Student: The target is the UspA domain-containing protein from Agrilactobacillus: MAYKNILIATDGSAQAQKAFDQAVDLAKTFDAKLYIVEVVEPLYYDRSTEVLPAARANAKSDLEKLATTAKGKGLTNFETRQEEGSPREIIAENLPKELNIDLIVISATGRSRTERLLLGSVSDYVSRRAKTQVLIVR

The starting minibinder is: MREEERLREEMRRLAEWMRSRSGATIEPIPDPDAGIVVFEFRNADGTVLEWVLREEQAERLLEFLRQ

The predicted pose of the binder on its target:
Amino acid sequence: MAYKNILIATDGSAQAQKAFDQAVDLAKTFDAKLYIVEVVEPLYYDRSTEVLPAARANAKSDLEKLATTAKGKGLTNFETRQEEGSPREIIAENLPKELNIDLIVISATGRSRTERLLLGSVSDYVSRRAKTQVLIVR
Amino acid sequence: MREEERLREEMRRLAEWMRSRSGATIEPIPDPDAGIVVFEFRNADGTVLEWVLREEQAERLLEFLRQ
């Protein structure tokens, strides 16, 4: 059966929230497990000891809020994942292989980009490189 | 039931889910360099859903939509 393991990639932005809401509805509709994923990218943050720990704490807080929202929407079959490394590779390749993901949900843009008509670099990479089906939410 | 038939049925279910949100005619946008086809669904409130499929699976969706 298809659409049994769904990945929703989030960066805590308002655009990511729209994609999250769609992913929760999908998971309920298909009776699928939802993997709620945020990736902390160490190279994006200064290598100082203070900035990376804060980024990790923010991701943990984001995921806790999303877990609460998922529960509030009546979804029980979900799991949060905080990962570190390259977001594009983790979302498009590593996690789908590890978790047998059959649908990736992602917003068209993230925190680093305004609504200008283009895909963000992570979304563009994922749509072109993932072997799974991808749903982009604008 | 064969795996191909199951995949087609689940893709129909996803297409129906998207249509319930968008209400718009599906427009395929191929990207042969990447080996994908993007199917765009527009919601009445302006939300856009883009279903990105590998070319093999896109052919199956197109056959379904032509019925």
């Amino acid at each position: 059966m298809a659409y049994k393991n769904i990945l929703i990639a989030t960066d805590g932005s308002a655009q990511a929230q729209k994609a999250f809401d769609q992913a929760v509805d999908l998971a309920k509709t298909f009776d699928a497990k939802l993997y709620i994923v945020e990736v902390v990218e160490p190279l994006y943050y200064d290598r100082s000891t203070e900035v990376l720990p804060a980024a990790r704490a923010n991701a943990k807080s984001d995921l806790e809020k999303l877990a609460t929202t998922a529960k509030g929407k009546g979804l029980t079959n979900f799991e949060t994942r905080q990962e570190e490394g390259s977001p594009r590779e983790i979302i498009a390749e590593n996690l789908p292989k590890e978790l047998n993901i059959d649908l990736i949900v992602i917003s068209a843009t993230g925190r680093s980009r305004t609504e200008r008509l283009l895909l963000g670099s992570v979304s563009d990479y994922v749509s072109r490189r993932a072997k799974t089906q991808v749903l982009i939410v604008r | 039931m064969r795996e191909e038939e199951r995949l087609r049925e689940e893709m129909r279910r996803l297409a129906e889910w998207m249509r319930s949100r968008s209400g718009a005619t599906i427009e395929p946008i191929p990207d042969p360099d990447a080996g994908i086809v993007v199917f765009e669904f527009r919601n009445a409130d302006g939300t856009v859903l883009e279903w990105v499929l590998r070319e093999e699976q896109a052919e199956r969706l197109l056959e379904f939509l032509r019925q």

Tutor: None of these binders has been made or tested, so all structures and effects on binding are predictions.

Student: Is p.Asp31Glu with p.Ile36Glu a gain or a loss for binding, in your view?

Tutor: A large predicted loss. Binder position 31 gives up its salt bridge to target Arg128, and position 36 its faint contact with target Ser127. Replacing a hydrophobic strand residue with a charged one may also unsettle the binder, but the two effects can't be separated.

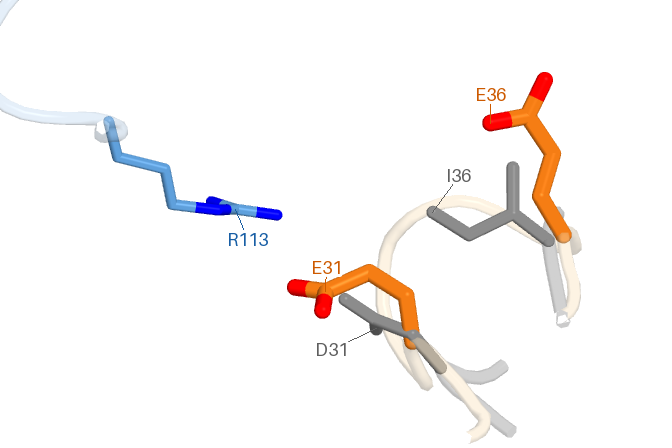
Changes p.Ile36Glu and p.Asp31Glu near target Arg113, with the old binder overlaid on the new pose, old side chains gray, new ones orange and target residues blue. In every panel, a dashed line is a polar contact in that particular model; the text counts only contacts that most of the models share.

Student: Good or bad for binding: p.Arg21His with p.Glu50Pro?

Tutor: Very bad, by prediction, and no reliable pose emerges. Binder Arg21 had bonded to target Gln22 and Asp25, while binder Glu50 had a salt bridge to target Arg138 and a backbone hydrogen bond to target Ile136. Proline lacks a backbone NH, so it plausibly disrupts that strand pairing.

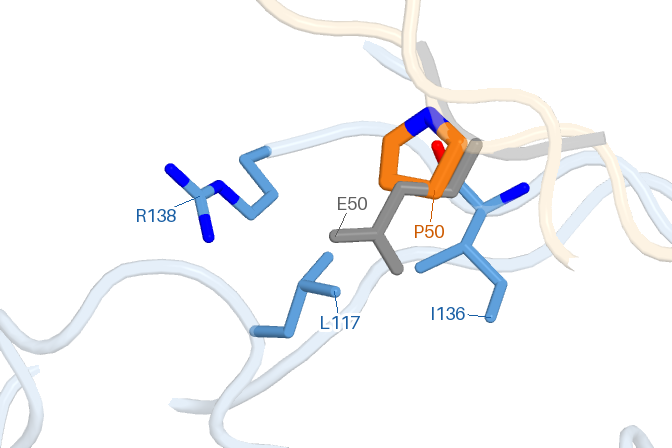
Change p.Glu50Pro with target Leu117, Ile136 and Arg138.

Student: Is p.Ser20Arg with p.Ala58Gly an upgrade over the starting design?

Tutor: Yes, a predicted upgrade, and both changes carry forward. Neither helical position steadily touches the target, before or after. Elsewhere, binder Trp17 gains target Phe30, and binder Arg21 and Asn43 hydrogen-bond to target Thr29 and Gln22, while binder Glu10 and Arg13 lose contacts. The benefit seems indirect.

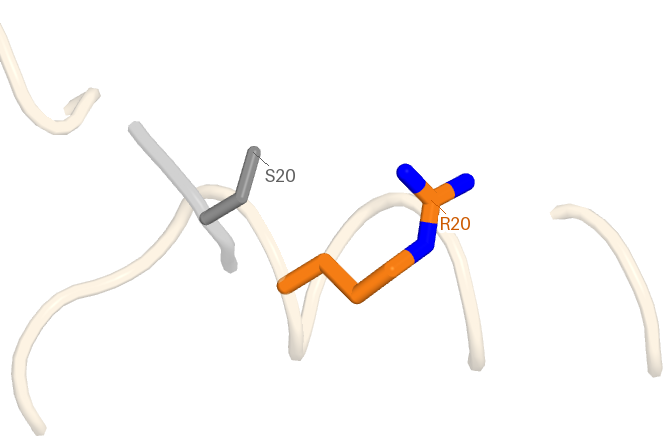
Change p.Ser20Arg, with no target residue near enough to draw.

Student: If p.Arg13Met and p.Val48Ala were the only differences from the best design so far, would binding remain the same?

Tutor: No, it is expected to decrease. Binder Met13 settles against target Phe30, but binder Ala48 keeps only the backbone bond to target Arg138, losing valine's packing. Alanine may be too small to cover that long side chain.

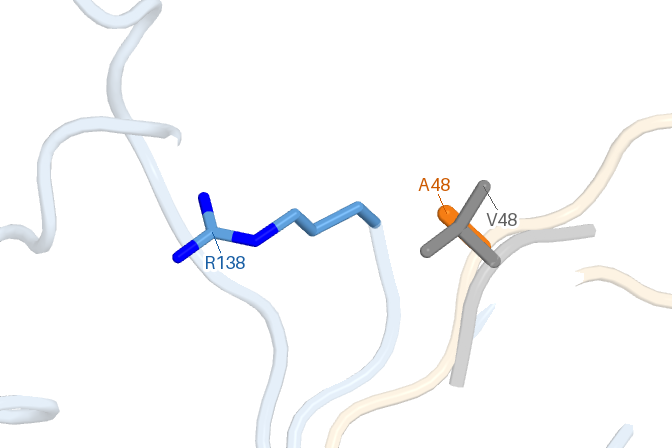
Change p.Val48Ala beside target Arg138.

Student: Will p.Asp31Tyr with p.Ala34Trp let the binder engage the target more strongly?

Tutor: No, about as strongly in the prediction, so neither is kept. Binder position 31 loses its salt bridge to target Arg128, while Trp34, in a binder loop, lies against that arginine where alanine only grazed it. One contact may offset the other.

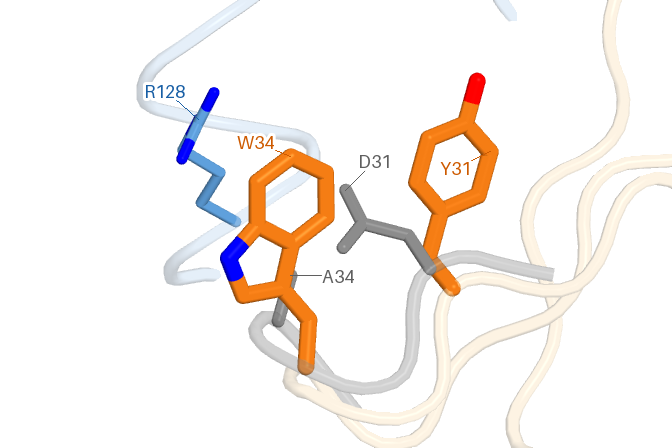
Changes p.Ala34Trp and p.Asp31Tyr with target Arg128.

Student: Would you call p.Trp17Met with p.Trp51Phe a gain or a loss?

Tutor: A large computed loss. Binder Trp17 rested on target Leu26 and Phe30, whereas methionine just brushes that leucine. Binder Trp51 covered target Tyr3, Leu26, Leu103 and Leu135 and hydrogen-bonded to target Gln133; phenylalanine retains only Leu135. The smaller side chains probably leave this hydrophobic surface underfilled.

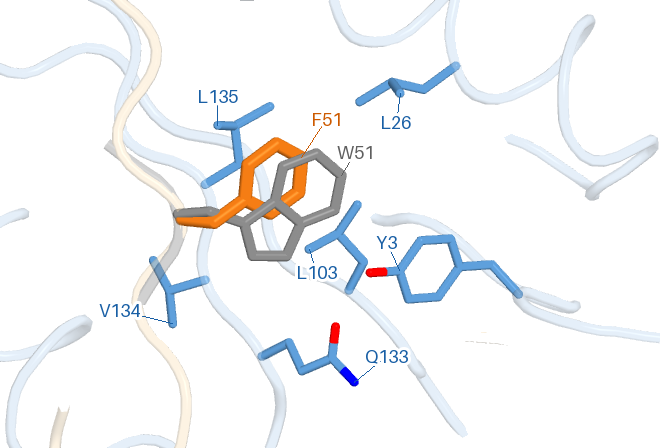
Change p.Trp51Phe among target Tyr3, Leu26, Leu103, Gln133 and Leu135.

Student: Is p.Trp17Tyr with p.Arg21His good or bad for binding?

Tutor: Neither, as modelled. Binder Tyr17 packs against target Leu26, Thr29 and Phe30 and hydrogen-bonds to target Gln22, while binder His21 loses arginine's links to target Asp25 and Thr29. Another large aromatic ring apparently serves at position 17, at least in this pairing.

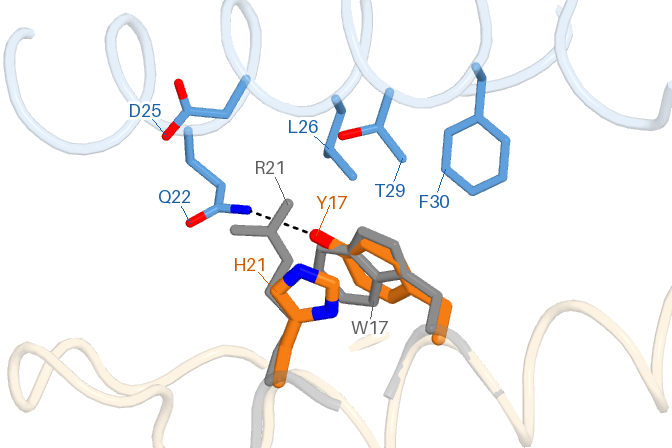
Changes p.Trp17Tyr and p.Arg21His with target Gln22, Asp25, Leu26, Thr29 and Phe30.

Student: Is p.Gly23Val with p.Glu50Asp an upgrade over the best design so far?

Tutor: No, a predicted downgrade. Binder Asp50 keeps the backbone bond and salt bridge and meets target Leu117, but no longer packs along target Arg138. Binder position 23 has no lasting contact either way, though valine could strain a loop that suited glycine. Either change might be responsible.

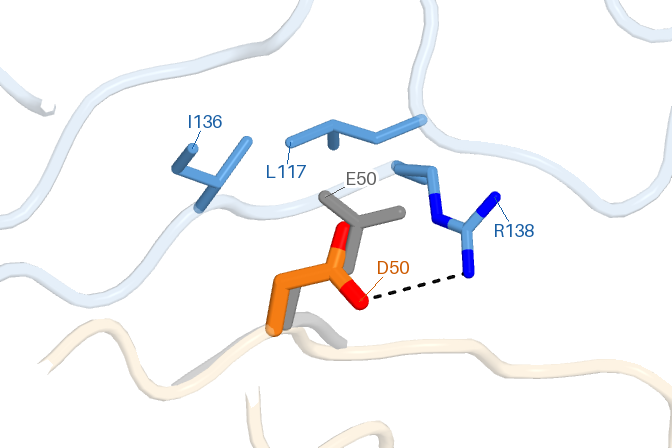
Change p.Glu50Asp with target Leu117, Ile136 and Arg138.

Student: With only p.Met11Asn and p.Thr47Trp added, would binding stay the same?

Tutor: No, it is predicted to fall sharply. Binder Met11 skimmed target Gln133, and binder Thr47 skimmed target Lys18, Gln22, Val137 and Arg138. Neither replacement holds a contact, and hydrogen bonds to target Gln22, Thr29 and Gln133 disappear elsewhere. Tryptophan may not fit here, though such light original contacts hardly explain so large a drop.

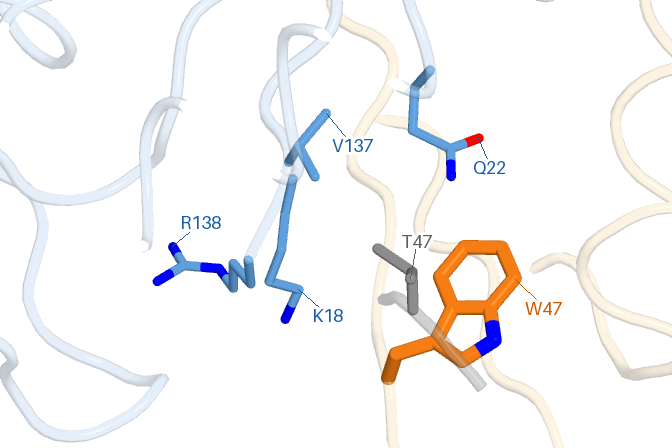
Change p.Thr47Trp with target Lys18, Gln22, Val137 and Arg138.

Student: Will p.Arg13Trp with p.Asp31His make the binder hold more strongly?

Tutor: No, modelled binding is about as strong. Binder Arg13 only grazed target Met1 and Phe30, and tryptophan finds no stable partner. Binder His31 trades the salt bridge to target Arg128 for a faint touch, suggesting that this bridge is dispensable.

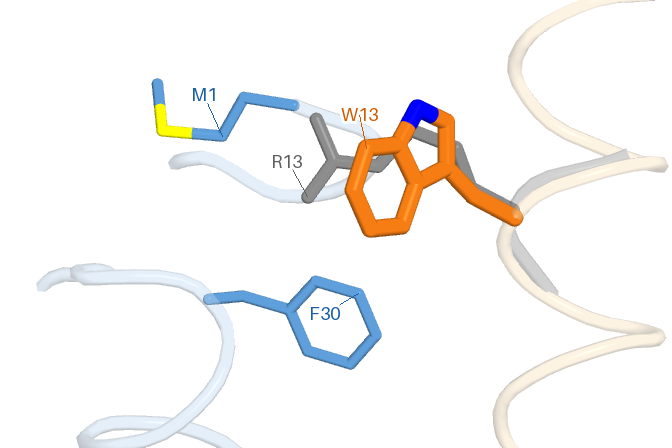
Change p.Arg13Trp near target Met1 and Phe30.

Student: Do you see p.Glu10Leu with p.Val48Ile as a gain or a loss?

Tutor: A predicted gain, and this candidate becomes the best design so far. Binder Glu10 packed only against target Ala2; leucine also reaches target Tyr3 and Phe30, whose rings suit a nonpolar neighbour. Binder Ile48 preserves the backbone bond and packing with target Arg138. The new contacts point toward the leucine, but neither change appears alone.

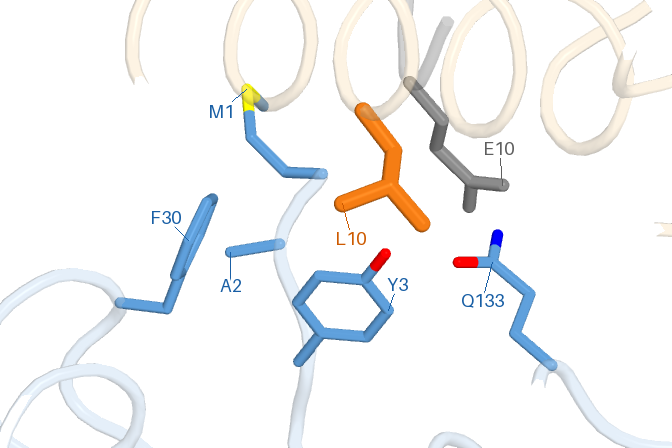
Change p.Glu10Leu with target Met1, Ala2, Tyr3, Phe30 and Gln133.

Student: Good or bad for binding: p.Arg6Trp with p.Val52Tyr?

Tutor: Neither good nor bad, by prediction. Binder Trp6 keeps target Met1 and adds Lys4. Binder Tyr52 stays paired with target Val134 and spreads onto target Ser127 and Ile136, while binder Trp51 loses target Tyr3. The extra bulk brings no net benefit and isn't kept.

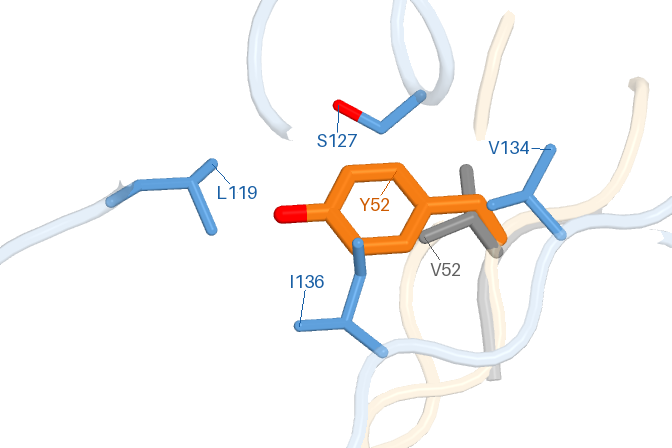
Change p.Val52Tyr with target Leu119, Ser127, Val134 and Ile136.

Student: Does p.Glu50Asp with p.Trp51Asn upgrade the best design so far?

Tutor: No, it's a computed downgrade. Binder Asn51 still hydrogen-bonds to target Gln133 and touches Leu135, but cannot reach target Tyr3, Leu26 or Leu103. Binder Asp50 keeps its salt bridge to target Arg138 without the packing. Preserving these polar bonds seems insufficient when nonpolar coverage shrinks.

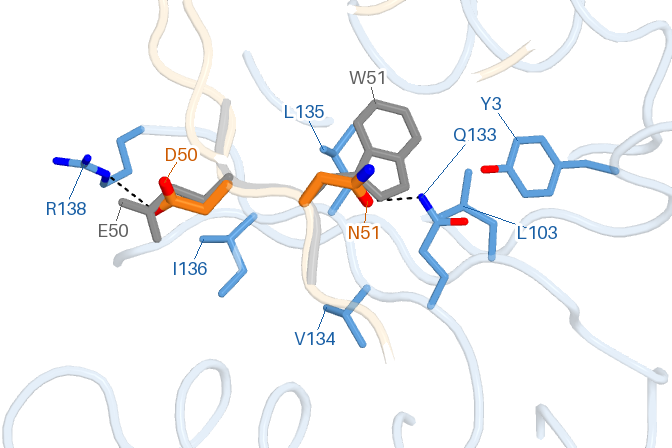
Changes p.Trp51Asn and p.Glu50Asp with target Tyr3, Leu103, Gln133, Leu135 and Arg138.

Student: If p.Ile48Val and p.Glu50Asp were the only differences, would binding be unchanged?

Tutor: No, it is expected to weaken. Both changes remove a carbon beside target Arg138. Binder Val48 still packs there, but binder Asp50 doesn't, although the backbone bonds and salt bridge survive. An added salt bridge from binder Glu40 to that arginine apparently fails to compensate.

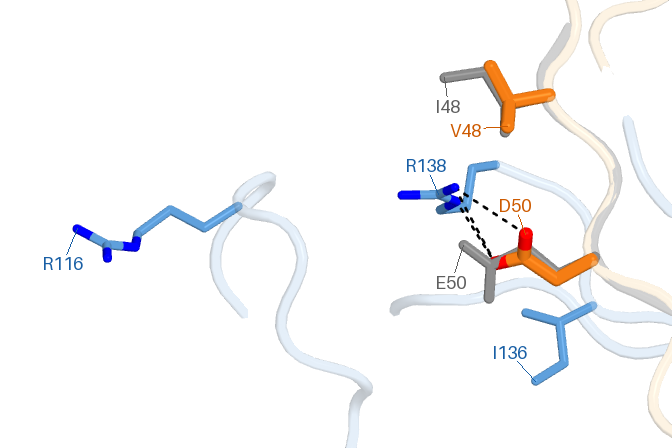
Changes p.Glu50Asp and p.Ile48Val with target Arg116, Ile136 and Arg138.

Student: Will p.Leu10Val with p.Leu14Phe let the binder engage more strongly?

Tutor: No, far less strongly in the prediction. Binder Val10 keeps target Ala2 and Tyr3 but loses Phe30. Binder Leu14 had only glancing contacts, whereas phenylalanine presses on target Leu26. Its ring may displace neighbours, since binder Trp17 loses target Phe30 and binder Leu49 loses target Leu135.

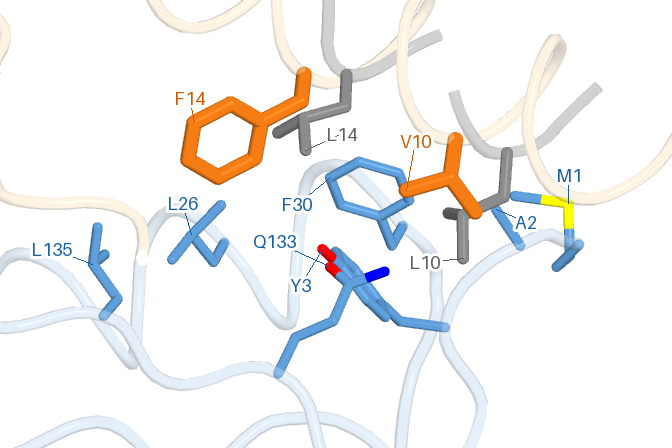
Changes p.Leu10Val and p.Leu14Phe with target Ala2, Tyr3, Leu26, Phe30 and Leu135.

Student: In your view, is p.Leu14Tyr with p.Glu50Gln a gain or a loss?

Tutor: A large predicted loss. Binder Tyr14 hydrogen-bonds to target Tyr3 and packs against it and target Leu135, yet binder Trp17, Leu49 and Trp51 lose target Phe30, Leu135 and Tyr3, respectively. That again suggests crowding by a ring. Binder Gln50 also swaps the salt bridge to target Arg138 for a hydrogen bond, which may add to the cost.

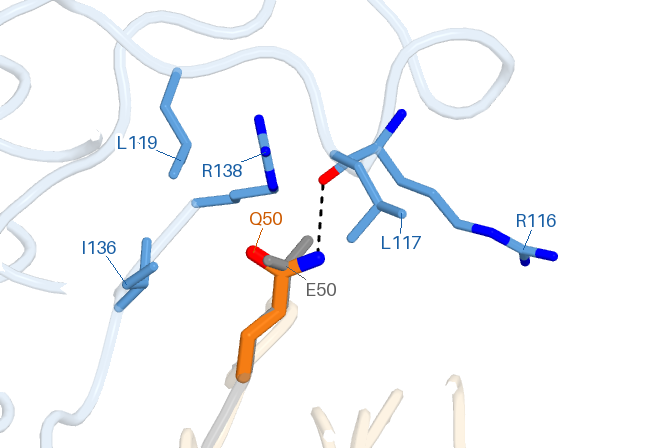
Change p.Glu50Gln with target Arg116, Leu117, Leu119, Ile136 and Arg138.

Student: Is p.Leu53Met with p.Gln57Glu good or bad for binding?

Tutor: Good, as predicted, and both join the best design so far. Binder Met53 lies against target Gln133 as leucine did, and Glu57, on the binder's second helix, packs against it where glutamine made a hydrogen bond. Binder Asp31 loses its salt bridge to target Arg128. These contacts don't explain the improvement.

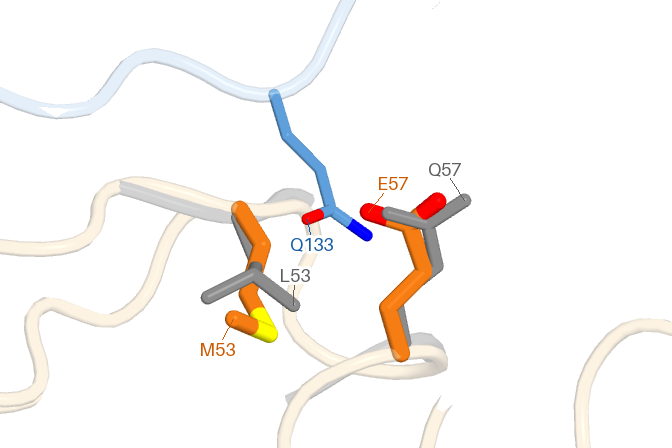
Changes p.Gln57Glu and p.Leu53Met beside target Gln133.

Student: Is p.Leu14Val with p.Glu50Asp an upgrade on that design?

Tutor: No, it's a predicted sideways move, so neither is kept. Binder Val14 nestles against target Tyr3, which leucine only brushed. Binder Asp50 again loses packing with target Arg138 as binder Glu40 gains a salt bridge to it. Valine may offset a cost, or aspartate may matter little in this candidate.

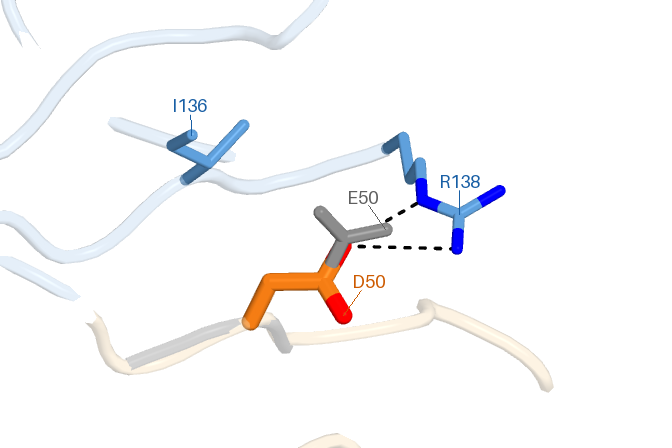
Change p.Glu50Asp with target Ile136 and Arg138.

Student: If only p.Ile48Phe and p.Leu49Trp differed, would binding remain the same?

Tutor: No, it is computed to decrease greatly. Binder Phe48 keeps its contacts with target Arg138, and binder Trp49 still meets target Gln22, Leu135 and Val137. Binder Glu50 stops packing against that arginine. The rings may crowd the paired strands, but the contacts account poorly for the size of the loss.

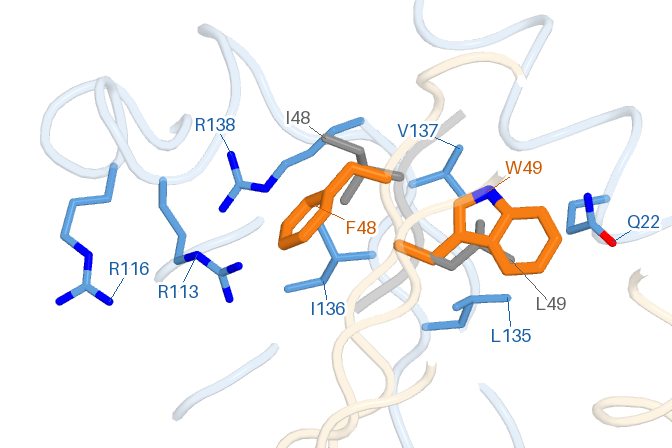
Changes p.Leu49Trp and p.Ile48Phe with target Gln22, Leu135, Val137 and Arg138.

Student: Which design is best overall?

Tutor: The one carrying p.Glu10Leu, p.Ser20Arg, p.Val48Ile, p.Leu53Met, p.Gln57Glu and p.Ala58Gly. It is predicted to bind far better than the start, with a confidently modelled interface.

Its sequence is: MREEERLRELMRRLAEWMRRRSGATIEPIPDPDAGIVVFEFRNADGTILEWVMREEEGERLLEFLRQ

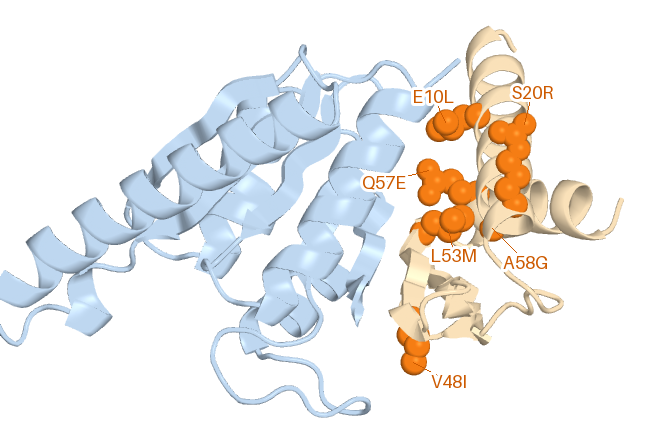
The whole final complex, with the target pale blue, the binder pale orange and side chains that differ from the start as orange spheres.

Student: What does this target want from a binder?

Tutor: The predictions favor a paired strand beside a well-packed helix, though every candidate carries two changes, so individual preferences are inferences. On the strand, binder positions 48, 50 and 52 make backbone bonds to target Arg138, Ile136 and Val134. Medium-sized aliphatic side chains suit binder positions 48 and 49, while 52 accepts valine or tyrosine. Glutamate at 50 offers target Arg138 both charge and packing, and tryptophan at 51 covers target Tyr3, Leu26, Leu103 and Leu135. Binder Met53 and Glu57 are favored together beside target Gln133.

On the binder's first helix, the predictions favor leucine at 10 against target Ala2, Tyr3 and Phe30, a modest aliphatic residue at 14, and tryptophan or tyrosine at 17 over target Leu26 and Phe30. The salt bridges from binder positions 21 and 31 look more expendable.

They disfavor candidates with rings at binder positions 14 or 47 to 49, a negative charge at 36, less bulk at 48 or 51, or proline or glutamine at 50. Aspartate at 50 at best breaks even. Added bulk looks least promising where it costs neighbouring residues their packing.